Designing a minibinder against a Shewanella Fur family regulator

A surface that mixes nonpolar and charged groups poses a chemical problem: a binder must cover the nonpolar parts without stripping water from charges it cannot pair. The site considered here, on a Fur family transcriptional regulator from Shewanella, was such a surface, with tyrosine and leucine lying among arginine, lysine and acidic residues. All structures and outcomes described here were predicted by computation, and none was measured in an experiment.

Target sequence: MTEVEQLLHQYHIKPTRKRVAVLDILTRSNQRHFTAEQLYLQLQTVGFDTGLATVYRVLNDFSSAGLLRRNQLIQGKAYYELADEQPHMHLIDIHQGEILEIQNDALVTQLLSTVQQMGYAIVDVQLNIYVKPQEQPPATVKY

Starting 64-residue minibinder: MEFSFTESLGDDISVRITAVEIGEDFYRLTVELTFKDGSISIVIFTARAPFRSVEDLREFFERA

Backbone model:
């Protein structure tokens, strides 16, 4: 039983050939965030011939089961990523249409500490920062 | 030439697909998804296909 099939079983999803093919792309790629069309095109590239409806149905099933998280990081575009427990901080360049992951451990630690001191357990954290390129030398960025 | 249809993907997603010819047997597909929470996603594809009717577009979309 493959790693992908084990993951599907963990989330109580029957491992069909189509579901395995999609999850294989999601787990093996260096890319963190996918649109449905990106997955569709990558399936064609590896010779997995399927229709758009199948891709959307698989992604919806995975999202409903909690295996994927669906986000609207850029307005009007759904992006999918494997669900995990780590905080997700995104820098979204509205001019280039690009999404960058931000690693700032000090910011994360402060957020976690503050919420825990208030007596709450964190369930999820989403931080999306919408930016454009600067025209002048960088100034100190404040959070 | 332009073809369009709307379809449900299970209980949770409504899909509207519009295909507009941009060259001989070459189409721009606009796929609009409306999710259960009311959010909307618009995705654009290109396809080389001899679409002659909305049923050709539906078959392309539904191809297993």
């Amino acid at each position: 039983m493959t790693e992908v099939e084990q993951l599907l079983h963990q989330y109580h999803i029957k491992p069909t050939r189509k579901r395995v093919a999609v999850l294989d792309i999601l787990t093996r790629s260096n890319q963190r965030h996918f649109t449905a069309e990106q997955l569709y095109l990558q399936l064609q590239t590896v010779g997995f011939d399927t229709g758009l409806a199948t891709v959307y149905r698989v992604l919806n099933d995975f999202s409903s089961a909690g295996l994927l998280r669906r986000n609207q990081l850029i307005q009007g575009k759904a992006y999918y990523e494997l669900a995990d427990e780590q905080p997700h901080m995104h820098l979204i360049d509205i001019h280039q249409g690009e999404i960058l992951e931000i690693q700032n451990d000090a910011l994360v630690t402060q957020l976690l500490s503050t919420v825990q001191q208030m007596g709450y357990a964190i369930v999820d954290v989403q931080l999306n920062i919408y930016v454009k390129p600067q025209e002048q030398p960088p100034a100190t960025v404040k959070y | 030439m332009e073809f369009s249809f709307t379809e449900s993907l299970g209980d949770d997603i409504s899909v509207r697909i519009t295909a507009v010819e941009i060259g001989e047997d070459f189409y721009r597909l606009t796929v609009e998804l409306t999710f259960k929470d009311g959010s909307i996603s618009i995705v654009i594809f290109t396809a080389r296909a001899p679409f002659r009717s909305v049923e050709d577009l539906r078959e392309f979309f539904e191809r297993a």

In the starting model, the binder's strands supplied L9, V31 and L33, which lay against the target's helical Y56. The binder's fourth strand hydrogen-bonded to target Q72, G76 and A78, and its helix met target L52 and A53 through F61. Binder D37, E62 and R63 formed salt bridges with target R70, R57 and D49, respectively. Every replacement below was made in the binder, and each variant was compared with the baseline, meaning the best design up to that point.

1. F60W came out ahead in the prediction. The phenylalanine, on the binder's helix, had only grazed target Y40, G51 and L52, whereas tryptophan packed against Y40 and L52. Binder R63 also settled against target G51. The larger indole ring probably reached nonpolar surface that the phenyl ring had left uncovered. This variant became the baseline.

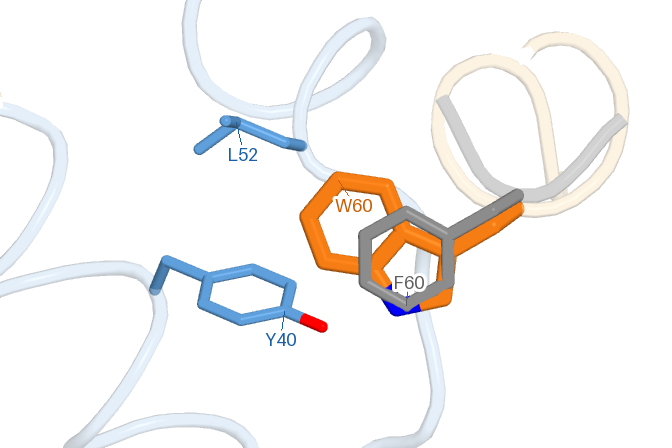
F60W beside target Y40 and L52, with the old side chain in gray, the new one in orange and target residues in blue. The close-ups each come from a single predicted structure, whose polar contacts are dashed; the description keeps to bonds found in a majority of the models.

2. F35Y, I40V and A64D together left the prediction about level. On the binder's third strand, Y35 stayed against target R70 and hydrogen-bonded to Y80, but both it and binder S41 lost their packing on target A78. V40 preserved the backbone hydrogen bond to target Q72, and the terminal D64 formed a salt bridge with target K18. The polar gains may have been offset by the lost packing. The baseline was retained.

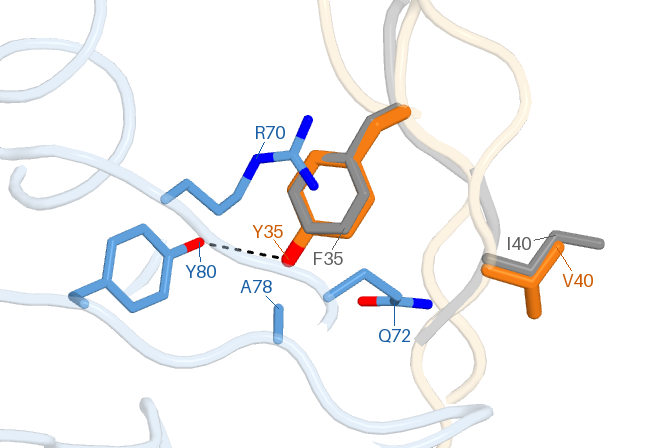
F35Y and I40V with target R70, Q72, A78 and Y80.

3. The combination of L9F, L33F and I42V was expected to hurt. Both leucines had rested on target Y56, with L9 also touching R57, while the backbone of binder I42 had bonded to target G76. The variant could not be placed reliably on the target, so its contacts were unknown. Crowding by the added rings around Y56 was one possible cause. None of the replacements was kept.

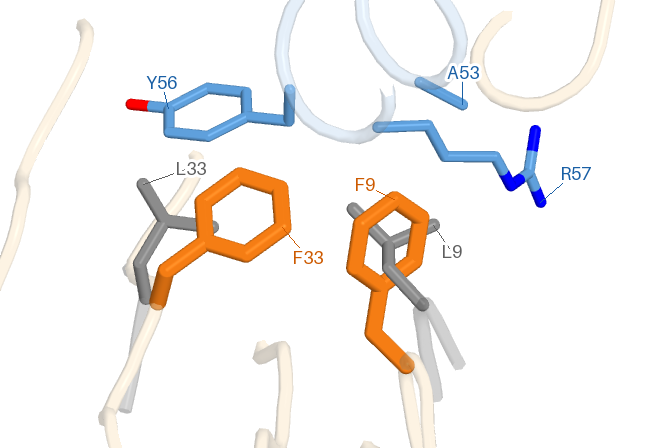
L9F and L33F with target A53, Y56 and R57.

4. For I13F, D37F and I42N, the predicted effect was negative. Binder I13 had packed on target N60, the loop residue D37 had paired with target R70, and I42 had made the backbone link to G76. Phenylalanine could not reproduce the salt bridge, but without a trustworthy model of the complex the loss could not be traced to any one replacement. The baseline stood.

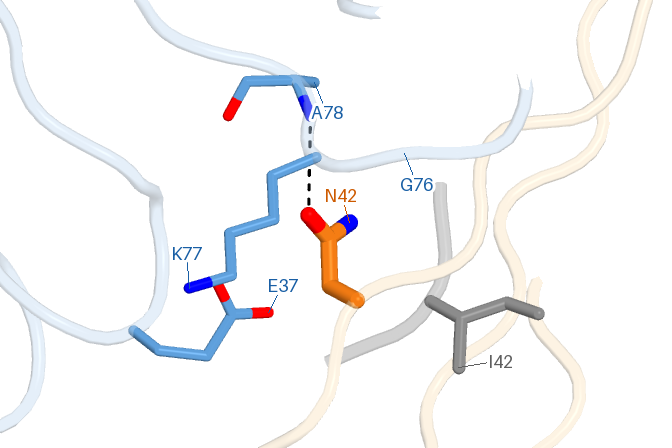
I42N with target E37, G76, K77 and A78.

5. A variant carrying F35Y, S41T and E62N was predicted to make little difference. Y35 again traded packing on target A78 for a hydrogen bond to Y80. T41, on the fourth strand, still touched A78 but lacked serine's hydrogen bond to its backbone, and N62 gave up the salt bridge to target R57. Binder S39 gained a hydrogen bond to target R70, while binder W60 and F61 drew away from target L52 and Y56, respectively. The level result could have concealed opposing effects, and the variant was set aside.

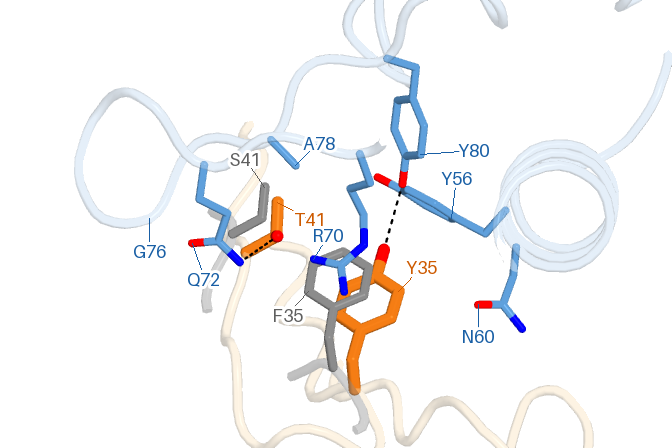
S41T and F35Y with target Y56, N60, R70, Q72, G76, A78 and Y80.

6. With I44L, F61W and E62P, the design came out far behind in the prediction, and no dependable binding arrangement emerged. Binder I44 had hardly contacted target E37, but F61 had packed on target L52, A53 and Y56 and bonded to the backbone of the first two. Tryptophan may have been too large there, and proline, which lacks an amide hydrogen, may have distorted the adjoining helix while removing the bridge to target R57. All were discarded.

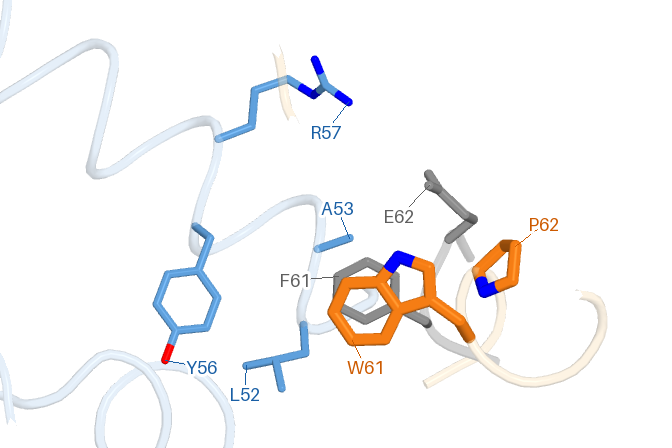
F61W and E62P with target L52, A53, Y56 and R57.

7. I13M paired with I42T was expected to help. On the second strand, isoleucine had packed only on target N60, whereas the longer, flexible methionine reached Y56 as well. T42 maintained the backbone bond to target G76, although binder W60 lost its packing on target L52. The added reach offered a plausible explanation, but the threonine's share was not separated out. Both replacements entered the baseline.

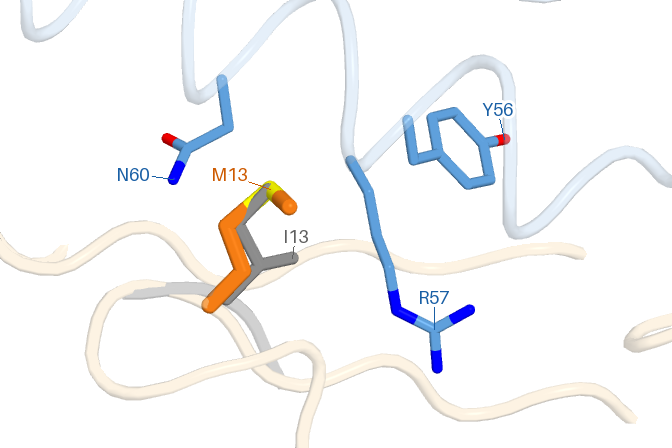
I13M with target Y56, R57 and N60.

8. The predicted effect of M13A was strongly negative. Alanine lost the contact with target Y56 and scarcely reached N60, and the return of binder W60 to target L52 did not compensate. As a single replacement, it suggested that this position needed a side chain long enough to span the gap to the target's helix. Methionine was retained.

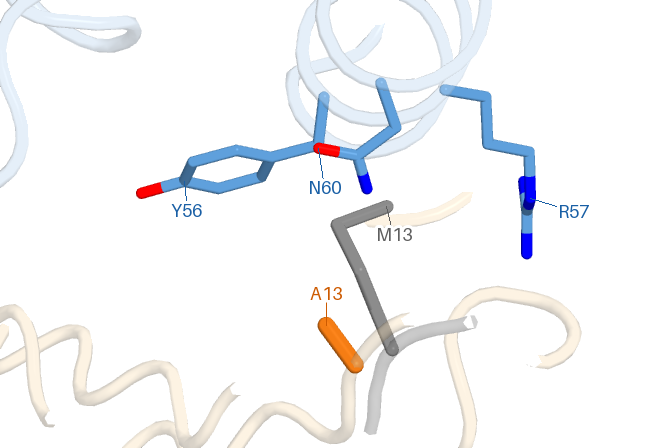
M13A with target Y56, R57 and N60.

9. On its own, E62N came out ahead in the prediction. The salt bridge to target R57 disappeared, and asparagine only brushed A53 and R57. However, binder W60 packed on target Y40, and binder R63 gained a hydrogen bond to the backbone of target T50. The bridge may have been worth less than a better seating of the neighboring residues. In variant 5, different accompanying replacements and an earlier baseline might have masked this benefit. N62 was carried forward.

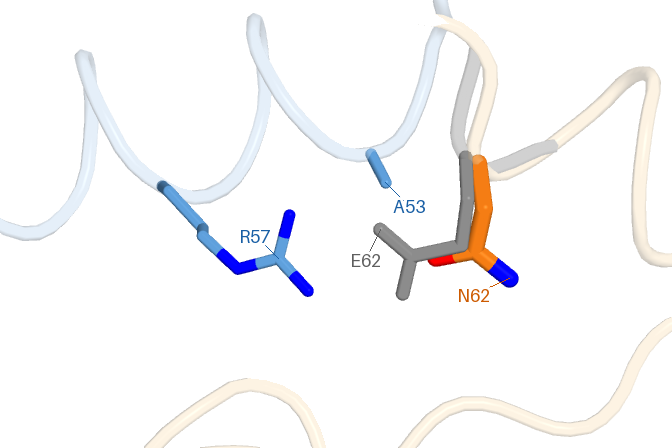
E62N with target A53 and R57.

10. V31R, T42Y and N62W were together expected to hurt severely. Binder V31 had packed on target Y56, T42 had bonded to G76, and N62 had lain near A53 and R57. Each replacement added bulk, and arginine put a charge into a nonpolar contact. These were only candidate causes, because the modelled placement was too uncertain to interpret. The baseline was unchanged.

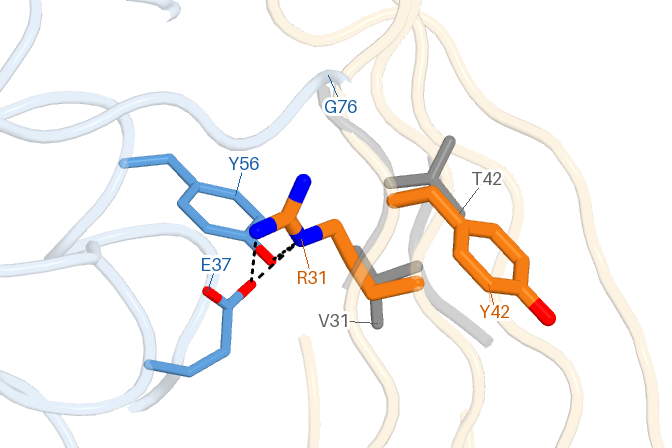
V31R and T42Y with target E37, Y56 and G76.

11. S41T with A64S fell behind in the prediction. Binder S41 had packed on target K77 and A78 and hydrogen-bonded to the A78 backbone. Threonine extended the packing to G76 but lost that bond, perhaps because its methyl group reoriented the hydroxyl. Binder F35 also left target A78, while F45 gained contact with target Y40. The terminal serine, like the alanine before it, made only marginal contact. Neither replacement was adopted.

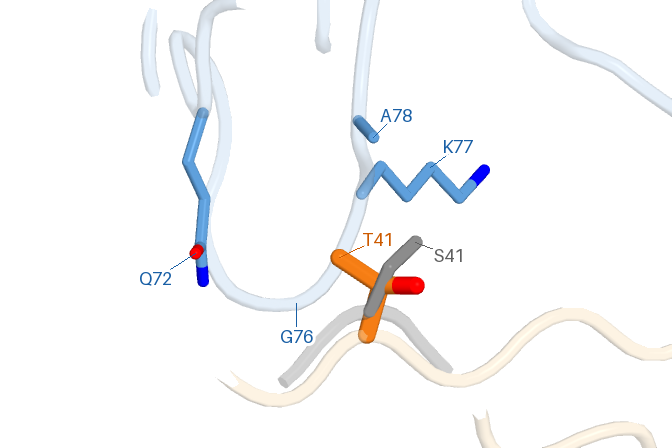
S41T with target Q72, G76, K77 and A78.

12. The predicted effect of S39E was neutral. The serine, on the fourth strand, had made little contact with target R70 and Q72, and glutamate formed a salt bridge with R70. That arginine already had a partner in binder D37, which may explain why further charge pairing added so little. The baseline kept its serine.

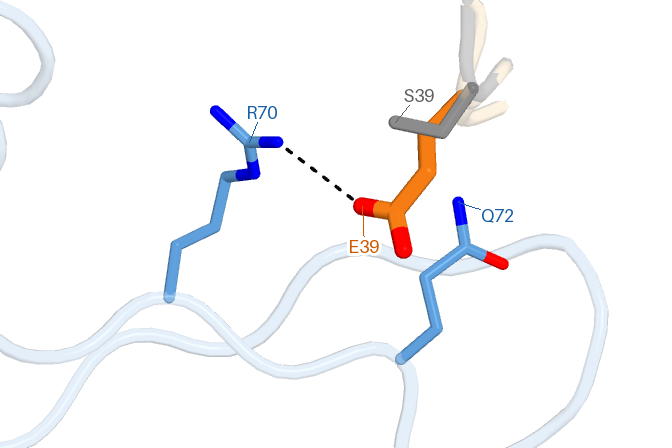
S39E with target R70 and Q72.

13. D12N combined with S41T came out far behind in the prediction. In a binder loop, N12 preserved the aspartate's hydrogen bond to target N60. T41 once more touched target G76 but lost the bond to the A78 backbone, and binder F35 again left A78. This recurring pattern cast suspicion on threonine, although the contacts did not explain why the loss exceeded that of variant 11. The variant was dropped.

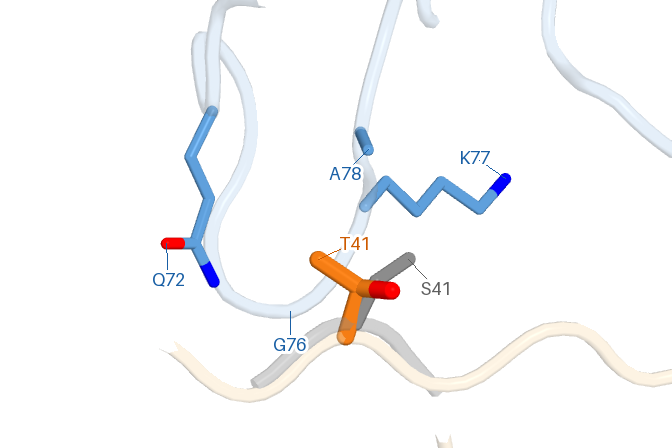
S41T with target Q72, G76, K77 and A78.

14. For M13Q, D37N and S39E, the prediction stayed roughly where it was. Q13 replaced methionine's packing on target Y56 and N60 with a hydrogen bond to N60, while binder D12 lost its own bond to that residue. N37 gave up the bridge to target R70, E39 packed on target L73, and binder V43 gained contact with target K77. Glutamine's apparent tolerance suggested that reach at position 13 mattered more than strictly nonpolar character. The baseline remained in place.

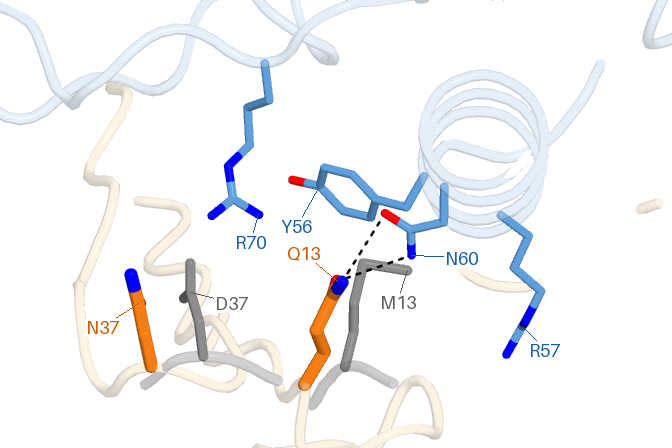
M13Q and D37N with target Y56, R57, N60 and R70.

15. L9F together with N62G had a negative predicted effect. On the first strand, F9 spread from leucine's contact with target Y56 onto A53 and R57, and binder V15 also reached Y56. G62 retained only a faint contact with target A53. Meanwhile, binder D12 and D37 lost their polar links to target N60 and R70. The ring may have shifted the binder, or glycine may have loosened its helix. Neither was kept.

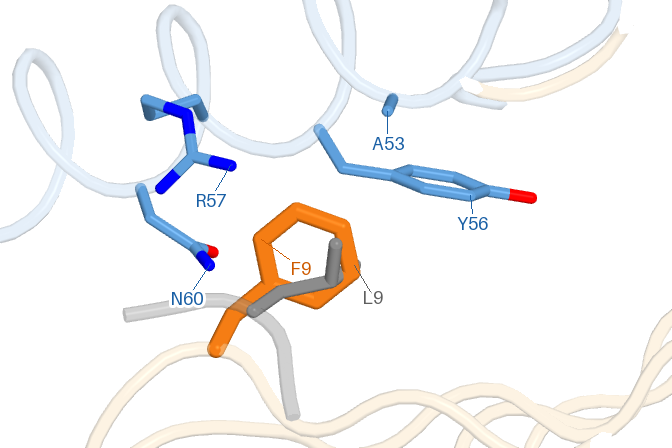
L9F with target A53, Y56, R57 and N60.

16. G10A, S39E and V43D were jointly expected to help. Binder V43, on the fourth strand, had packed on target E37, whereas aspartate hydrogen-bonded to Y56 and formed a salt bridge with K77. A10 lightly touched target N60, where glycine had made no steady contact, and E39 packed on target Q72. Binder L9 and T42 gained backbone hydrogen bonds to target R57 and K77, respectively, and F45 took up target Y40 as W60 released it. Binder F35 lost target A78, and D37 lost its bridge to R70. The aspartate's well-matched partners made it a likely contributor, though it was never tested alone. This variant became the baseline.

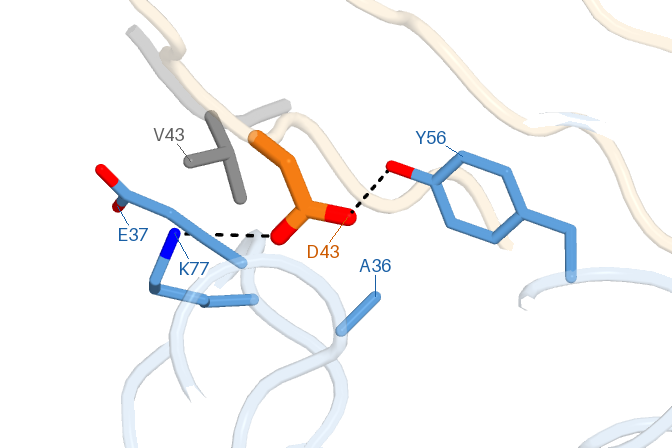
V43D with target A36, E37, Y56 and K77.

The best design overall was variant 16, which carried G10A, I13M, S39E, I42T, V43D, F60W and E62N. It came out far ahead of the starting design in the prediction, and its interface was modelled with confidence.

Final sequence: MEFSFTESLADDMSVRITAVEIGEDFYRLTVELTFKDGEISTDIFTARAPFRSVEDLREWFNRA

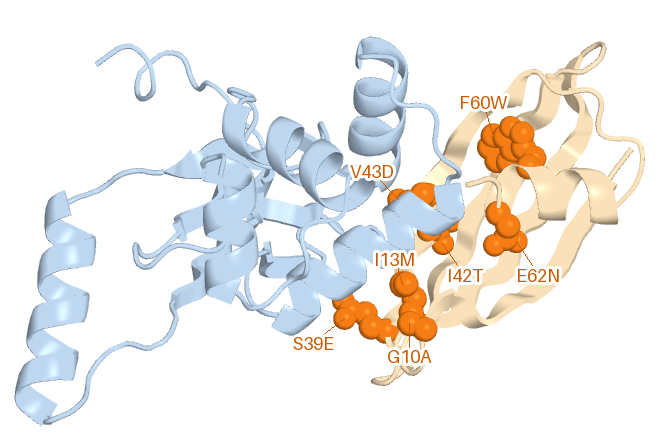
The whole final complex, with the target in pale blue, the binder in pale orange and the side chains that differ from the start as orange spheres.

The predictions favored a binder that surrounded target Y56 with aliphatic side chains at positions 9, 31 and 33 and a long side chain, such as methionine, at 13. They also favored aromatic residues near target L52: phenylalanine at binder positions 45 and 61, and tryptophan at 60. Polar contacts completed the modelled interface. Binder D12 bonded to target N60, the backbone at 40 and 42 to target Q72 and G76, S41 to the backbone of target A78, and D43 to target Y56 and K77. Binder R63 paired with target D49 and bonded to the adjoining loop, while neutral asparagine was preferred to glutamate at binder position 62.

The clearest thing to avoid was shortening binder residue 13 to alanine. With less certainty, since these were tested only in combination, the predictions disfavored threonine at 41 and bulkier residues at 9, 31, 33 and 61. Added salt bridges to target K18 or R70 brought no evident predicted gain, so the more promising use of charge was where it suited several neighbors at once, as aspartate did between target Y56 and K77.